Substitutions in a minibinder against an S-protein homolog

The starting design is a helical minibinder of 70 residues that rests its first and third helices against the strands and loops of an S-protein homolog from Maleae. All structures and outcomes here are computed predictions, and real binding may differ.

Target sequence: MKGTILRQFSYSLLLLVFSICPSTSDIFPGKKHFVRVVNDLEAKRLDVHCYSADDVIDRTLSTKGEQLEFEFRSVVNTYWNCSMNSVVGHVEIEAYISEDPLIDECGGVHCIWNAREDGIYLYRIKHSDYVKKYDWIPKPLRVRSIKRNVRP

Starting design: QQRPSPEVRRARRAFFREMHRYKRAGDARGAERLYRAYAAYFQENDPEFYRFARREYLRFIARYNARQRQ

Co-folded model of the target and the binder:
């Protein structure tokens, strides 16, 4: 048995006092997790709106290769959705869902999403591959046909 | 460590998404209707998420009411 580990736990006992707070959400501060959204579109901007219960993050990813990554503490009922908008369309994805099969599919502390011309892909860390999870919803028709009778 | 059923998980995600829409729009009536539509279901089938849903709804209403006083 490793006595060194017990000694290290002894030093962290003072830190554990703060973990004994009465609220369930205060007992477990949660492990750090990350969502990453990557613009993988050719020469197209990607507008990203991510939200949780507590926070909202808005970012424009102007060129291919740009990314948004943010960290959070994952506890029970931690959810992050991301809405994406580009010239190819729009979509809302469930980017992180605590205690969900999605987390197993991400395969690590990062859930990594790539926006491509044909949809939104999840990078599966343990498989080193990508799986398409969402299709774009196409933009509606242009207003041109509606405005053809308007005269200033 | 137990996972909620697929049905319960779908309900959690729908509530989370729709409540965000009402909160973003400042739509207190919509948020109330959504909360009341789900409250009994979560209370019976998902007490842990019920506490989350109630807290989220009440926080929004409190913030909404504070803005109305200004």
């Amino acid at each position: 048995m490793k006595g060194t580990i017990l000694r290290q736990f002894s030093y962290s006992l003072l830190l554990l006092v703060f973990s004994i707070c009465p609220s369930t959400s205060d007992i477990f501060p949660g492990k750090k997790h990350f969502v990453r959204v990557v613009n993988d579109l050719e020469a197209k901007r990607l507008d990203v709106h991510c939200y949780s219960a507590d926070d909202v993050i808005d970012r424009t990813l102007s060129t291919k290769g740009e990314q948004l990554e943010f960290e959070f503490r994952s506890v029970v009922n931690t959810y992050w959705n991301c809405s994406m908008n580009s010239v190819v369309g729009h979509v809302e994805i469930e980017a992180y869902i605590s205690e969900d099969p999605l987390i197993d599919e991400c395969g690590g502390v990062h859930c990594i999403w790539n926006a491509r011309e044909d949809g939104i892909y999840l990078y599966r860390i343990k498989h080193s591959d990508y799986v398409k999870k969402y299709d774009w919803i196409p933009k509606p028709l242009r207003v041109r046909s509606i405005k053809r009778n308007v005269r200033p | 460590q137990q996972r909620p059923s697929p049905e319960v998980r779908r309900a959690r995600r729908a509530f989370f998404r729709e409540m965000h829409r009402y909160k973003r729009a400042g739509d207190a009536r919509g948020a109330e209707r959504l909360y009341r539509a789900y409250a009994a279901y979560f209370q019976e089938n998902d007490p842990e998420f019920y506490r989350f849903a109630r807290r989220e709804y009440l926080r929004f209403i409190a913030r909404y009411n504070a803005r109305q006083r200004q």

Along binder helix 1, R9, R13 and R17 form salt bridges with the target's acidic D100 and E94. Binder F16 lies against target Y51, S52, Y79 and N81, while binder H20 and R24 hydrogen-bond to target H49. Helix 3 covers target A53, V76, N77 and Y79, and its R59 pairs with target D54.

1. The substitution R17→Q alters a helix 1 arginine that lies against target E92 and forms a salt bridge with target E94. The modelled interaction gets much weaker, and the variant cannot be placed reliably on the target. Glutamine is polar but uncharged, so the likely cost is the loss of a positive charge beside two carboxylates.

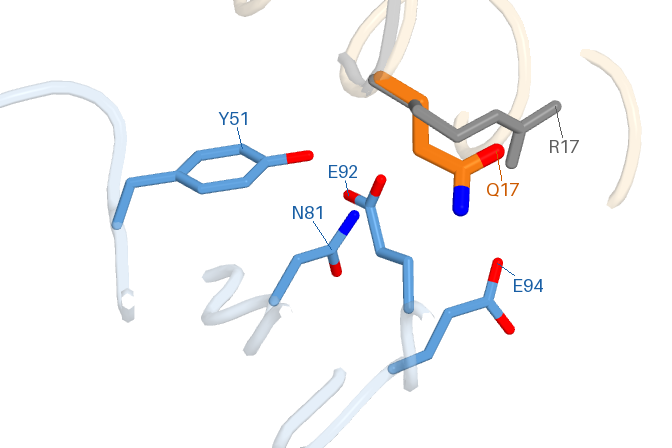
R17→Q overlaid on the earlier pose, with the old side chain gray, the new one orange and target Y51, N81, E92 and E94 blue. Dashes in these pictures mark polar contacts in a single prediction; the description keeps to bonds found in a majority of the models.

2. In helix 3, F49→H replaces a ring that rests on target Y79. This is predicted to be deleterious, and no dependable binding arrangement emerges. Histidine is smaller and more polar than phenylalanine, and may make a poorer partner for the tyrosine ring.

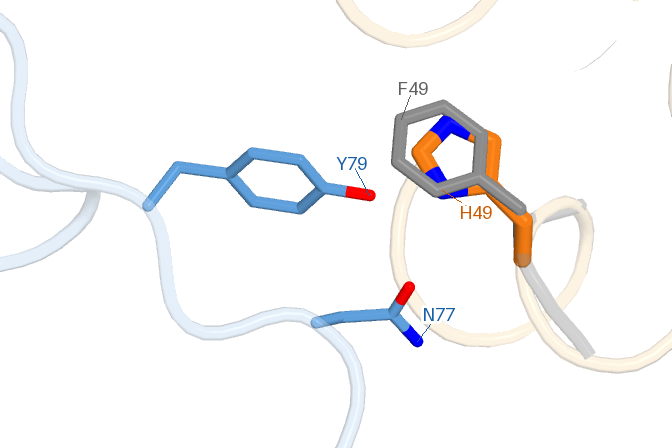
F49→H overlaid on the earlier pose, near target N77 and Y79.

3. This variant combines R3→K, R12→S and F52→Y. Binder R3, in a loop, pairs with target D104, R12 touches target Y79, and F52 lies against target A53 and N77. The combination is predicted to be strongly deleterious, leaving the binder's position uncertain. Shorter side chains or the added hydroxyl could be responsible, but their effects cannot be separated.

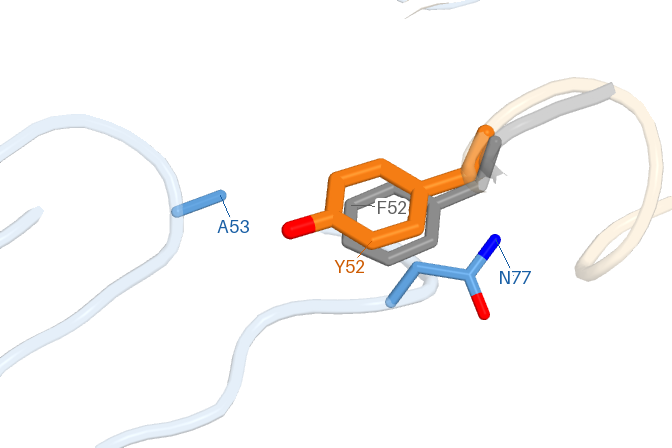
F52→Y overlaid on the earlier pose, beside target A53 and N77.

4. R24→E reverses the charge of a helix 1 residue that both leans on and hydrogen-bonds to target H49. The modelled interaction gets stronger, and this variant becomes the best design so far. E24 keeps a hydrogen bond to the histidine. Elsewhere, binder R21 gains a salt bridge with target E92, F16 reaches target A53, and R12 leaves target Y79. The benefit may come from this resettling of the helix as much as from the glutamate's own contact.

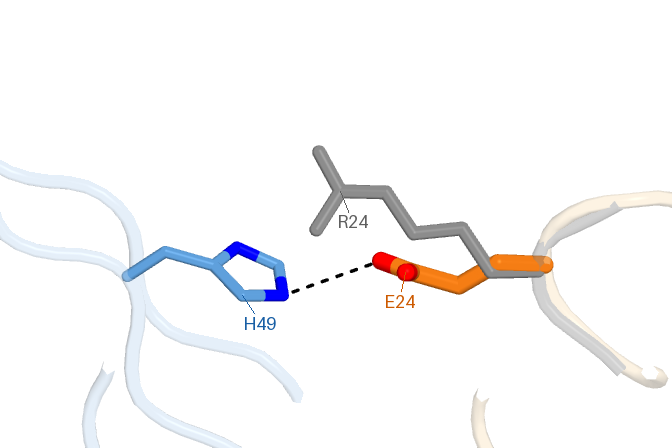
R24→E beside target H49.

5. With E24 carried forward, R12→G, F49→E and R59→E are made together. Binder R12 now hydrogen-bonds to target N77, F49 rests on target Y79, and R59 pairs with target D54. The result is a far weaker modelled interaction with no clear placement. Any of the three could contribute: glycine tends to destabilize helices, E49 puts a charge into an aromatic contact, and E59 would face another acid.

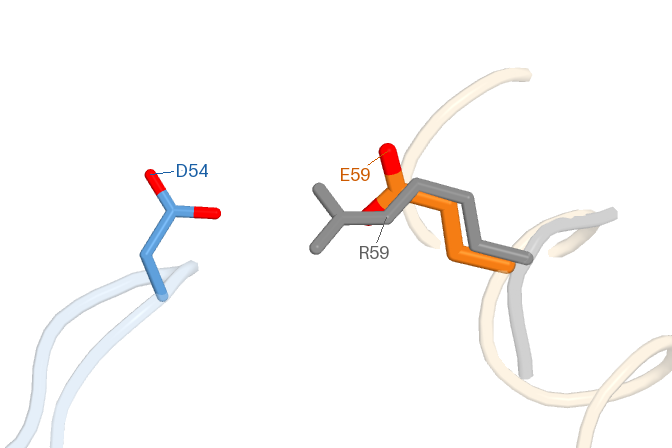
R59→E overlaid on the earlier pose, opposite target D54.

6. The next variant carries R17→Q, E48→Q and E56→H. Binder R17 engages target E92 and E94, while in helix 3, E48 touches target V76 and E56 sits near the like charge of target D54. The set is predicted to be highly deleterious, and its contacts cannot be assigned with confidence. R17→Q was damaging alone and may suffice to explain this, so little is learned about the other two.

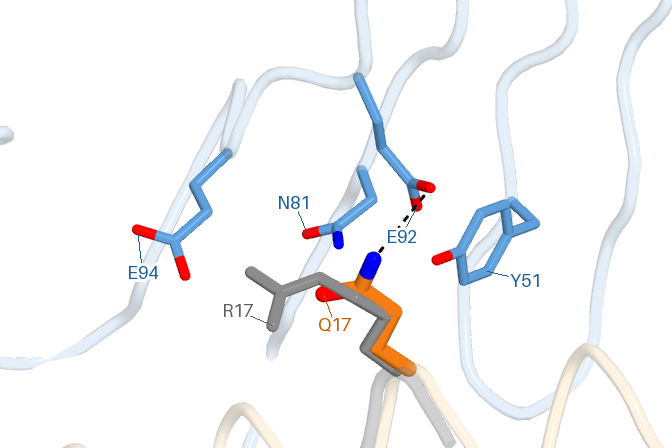
R17→Q among target Y51, N81, E92 and E94.

7. F16→Y, R21→K and F52→Y add two hydroxyls and exchange one basic residue for another. Binder F16 contacts target Y51, S52, A53, Y79 and N81, R21 pairs with target E92, and F52 covers target A53 and N77. The modelled interaction weakens sharply, with no settled binding geometry. The hydroxyls may be hard to accommodate, or lysine may pair less well; even conservative substitutions can be costly in combination.

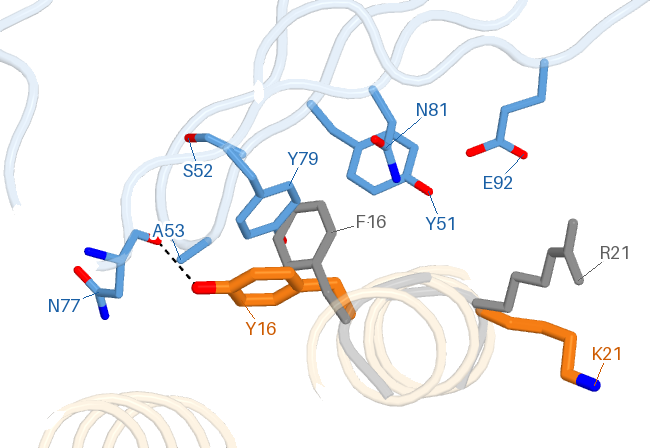
F16→Y and R21→K with target Y51, S52, A53, N77, Y79, N81 and E92.

8. Here F16→Y accompanies R17→H and F52→S. The original residues meet the target around Y51 and Y79, at E92 and E94, and at A53 and N77, respectively. A large deleterious effect is predicted, and the binder has no trustworthy position. Histidine is mostly neutral and serine offers little surface for packing, so several contacts are plausibly lost at once.

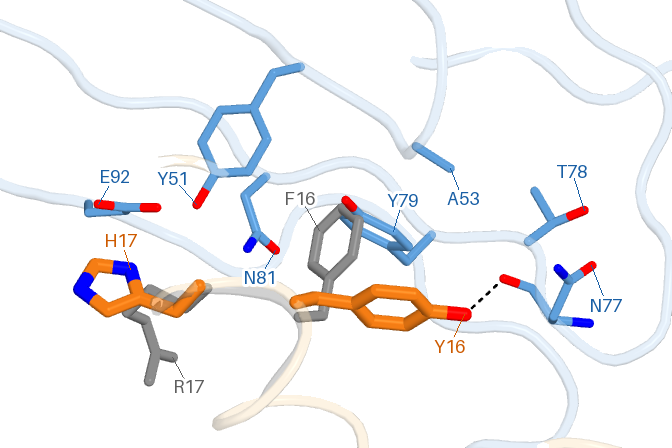
F16→Y and R17→H with target Y51, A53, N77, Y79, N81 and E92.

9. R17→Q is made alone in the design carrying E24, where the arginine still touches target E92 and pairs with target E94. Once again the modelled interaction gets much weaker and the placement becomes unreliable. The added salt bridge from binder R21 apparently cannot stand in for R17.

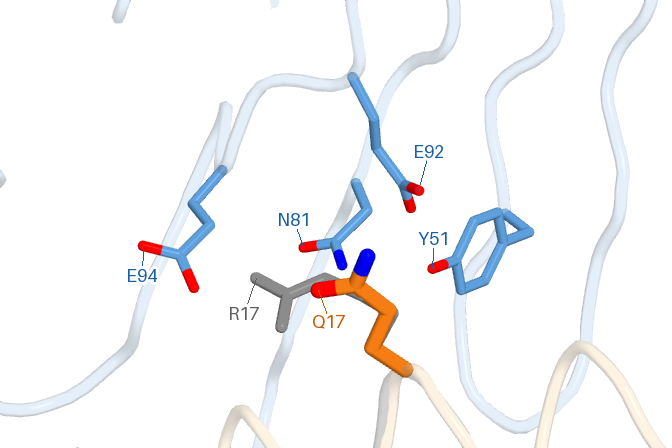
R17→Q overlaid on the earlier pose, near target Y51, N81, E92 and E94.

10. This variant joins R9→Y, E24→D and E48→R. Binder R9 pairs with target D100 and rests on P101, E24 hydrogen-bonds to target H49, and E48 touches target V76. Together they are predicted to be strongly deleterious, giving no well-defined complex. A lost salt bridge, aspartate's shorter reach and the charge reversal are all possible causes.

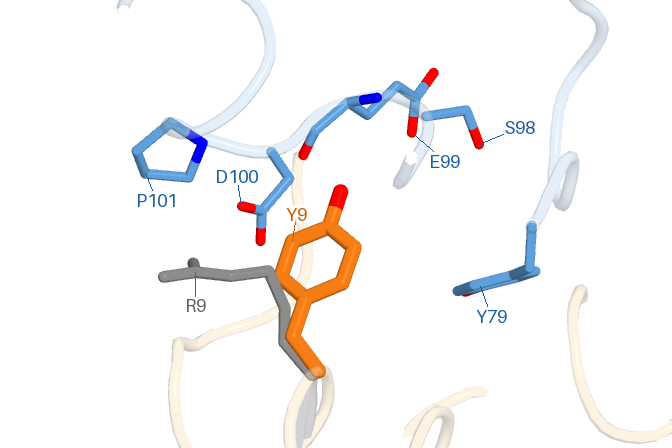
R9→Y overlaid on the earlier pose, near target Y79, S98, E99, D100 and P101.

11. F16→T puts a small, branched side chain in place of the ring that spans target Y51, S52, A53, Y79 and N81. The modelled interaction becomes far weaker, and no new contacts can be trusted. Threonine is probably too short to reach across this surface, and it is also less suited to a helix.

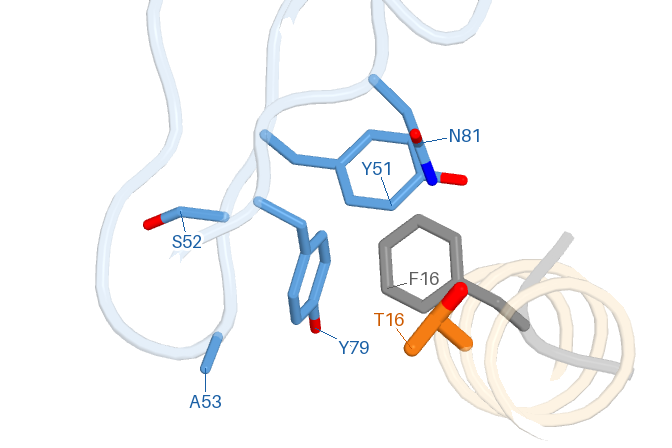
F16→T facing target Y51, S52, A53, Y79 and N81.

12. E24→K changes the binder glutamate that hydrogen-bonds to target H49. The substitution is predicted to be severely deleterious, with the binding arrangement left unresolved. Charge alone is an incomplete explanation, since the starting design has arginine here. Lysine may reproduce neither glutamate's ability to accept a hydrogen bond nor arginine's flat packing surface.

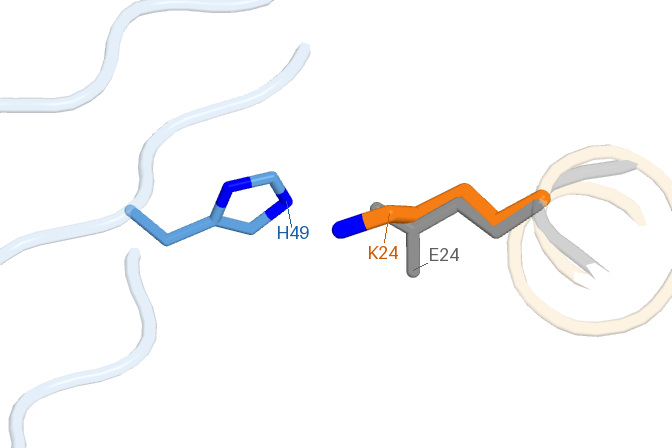
E24→K overlaid on the earlier pose, beside target H49.

13. In helix 1, R13→Y replaces an arginine that lies along target E94 and I97 and forms a salt bridge with the former. A much weaker modelled interaction follows, without a reliable placement. Tyrosine supplies bulk but no positive charge, which suggests that pairing with target E94 matters here.

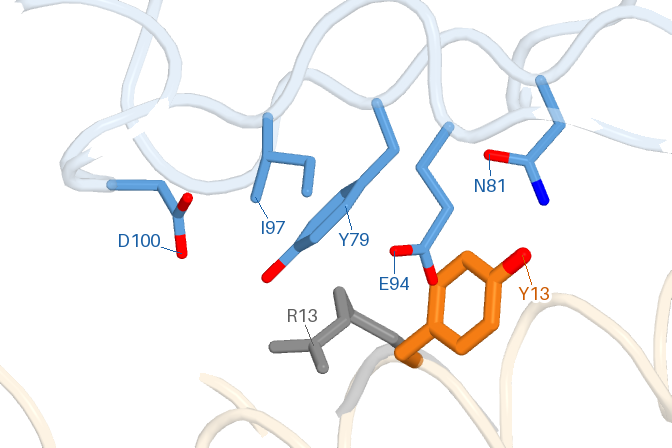
R13→Y overlaid on the earlier pose, among target Y79, N81, E94, I97 and D100.

14. F16→R places a long, basic side chain where phenylalanine contacts target Y51, S52, A53, Y79 and N81. The modelled interaction gets much stronger, making this the best design so far. Of those partners, R16 keeps only Y79. Meanwhile binder R17 gains a salt bridge with target E92, K23 hydrogen-bonds to the backbone of target A53, and F52 takes over from F49 against target Y79. Binder R13 loses target I97, and R21 loses its bridge to target E92. Arginine may suit this site because it can lie against an aromatic ring while complementing nearby acids, although the rearranged contacts could also supply much of the gain.

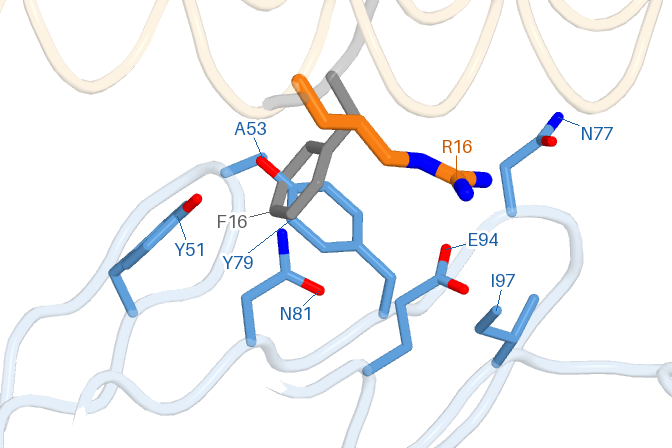
F16→R with target Y51, A53, N77, Y79, N81, E94 and I97.

15. In the design now carrying R16 and E24, E48→K reverses the charge of a helix 3 residue resting on target V76. This is predicted to be deleterious. K48 only grazes target N77, so the lost valine contact is a likely cause. Extra positive charge does not appear to help everywhere on this acidic site.

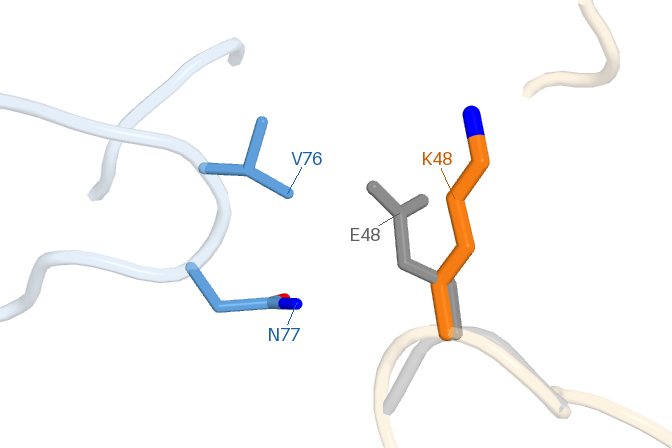
E48→K near target V76 and N77.

16. R59→Y exchanges the helix 3 arginine that pairs with target D54 for an aromatic residue. The modelled interaction gets weaker. Y59 makes only marginal contact with the aspartate and cannot form a salt bridge, which probably accounts for the decline.

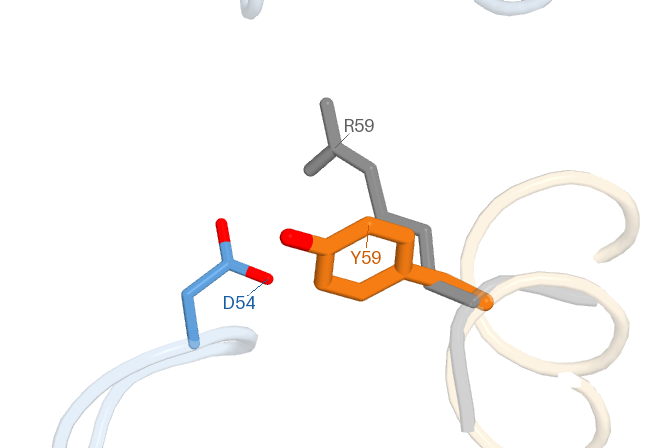
R59→Y beside target D54, with the old binder overlaid on the new pose.

17. E56→Q, R59→K and N65→E all fall in helix 3. Binder E56 lies against target A53, R59 pairs with target D54, and N65 has no consistent target contact. The combination is predicted to be beneficial, and all three are kept. Q56 retains the alanine contact, K59 preserves the salt bridge, and E65 still has no steady partner. Removing a negative charge near target D54 may ease repulsion, but the contacts are essentially unchanged and do not identify which substitution helps.

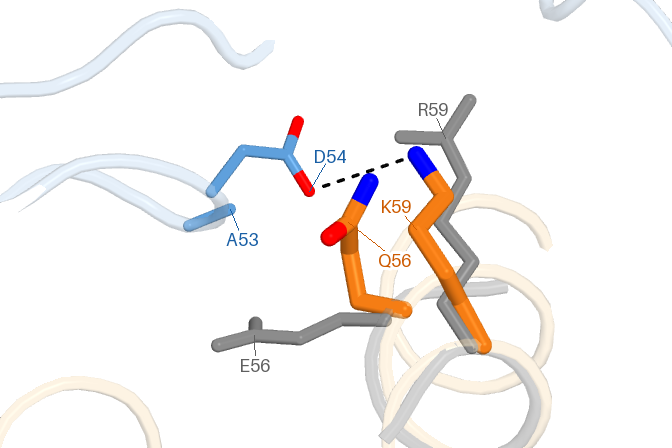
E56→Q and R59→K beside target A53 and D54, with the old binder overlaid on the new pose.

The best design overall is variant 17, which carries F16→R, R24→E, E56→Q, R59→K and N65→E. Its modelled interaction is much stronger than that of the starting design, and its interface is predicted with confidence.

Final design: QQRPSPEVRRARRAFRREMHRYKEAGDARGAERLYRAYAAYFQENDPEFYRFARRQYLKFIARYEARQRQ

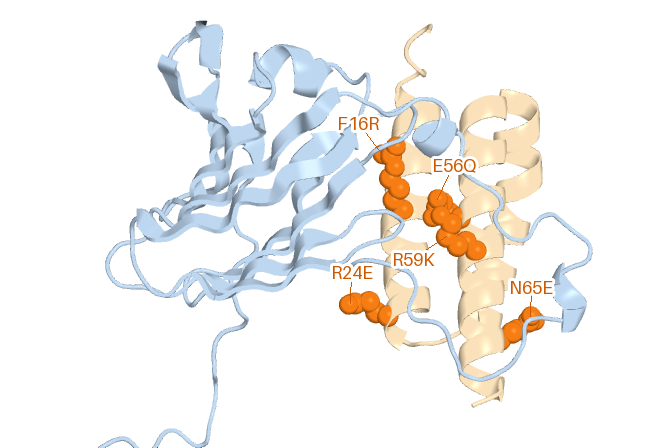
The final complex, with the target pale blue, the binder pale orange and side chains that differ from the start as orange spheres.

Against this target, the predictions favor basic side chains placed opposite particular acids. Binder R13 pairs with target E94, R17 with target E92, and R3 with target D104, while either arginine or lysine at binder position 59 serves target D54. At binder position 16 they favor a long side chain that reaches target Y79, with arginine well ahead of phenylalanine.

Around these, binder H20 meets target H49 and Y51, K23 and Q56 meet target A53, F52 covers target A53, N77 and Y79, and E48 rests on target V76. Glutamate is the preferred residue among those tried at binder position 24, although its hydrogen bond to target H49 is not among the final contacts.

The predictions argue against glutamine at binder position 17, tyrosine at 13 or 59, threonine at 16, lysine at 24 or 48 and, in the starting design, histidine at 49. Replacements of F52 occur only in deleterious combinations, so keeping that ring is a cautious choice whose individual value remains untested.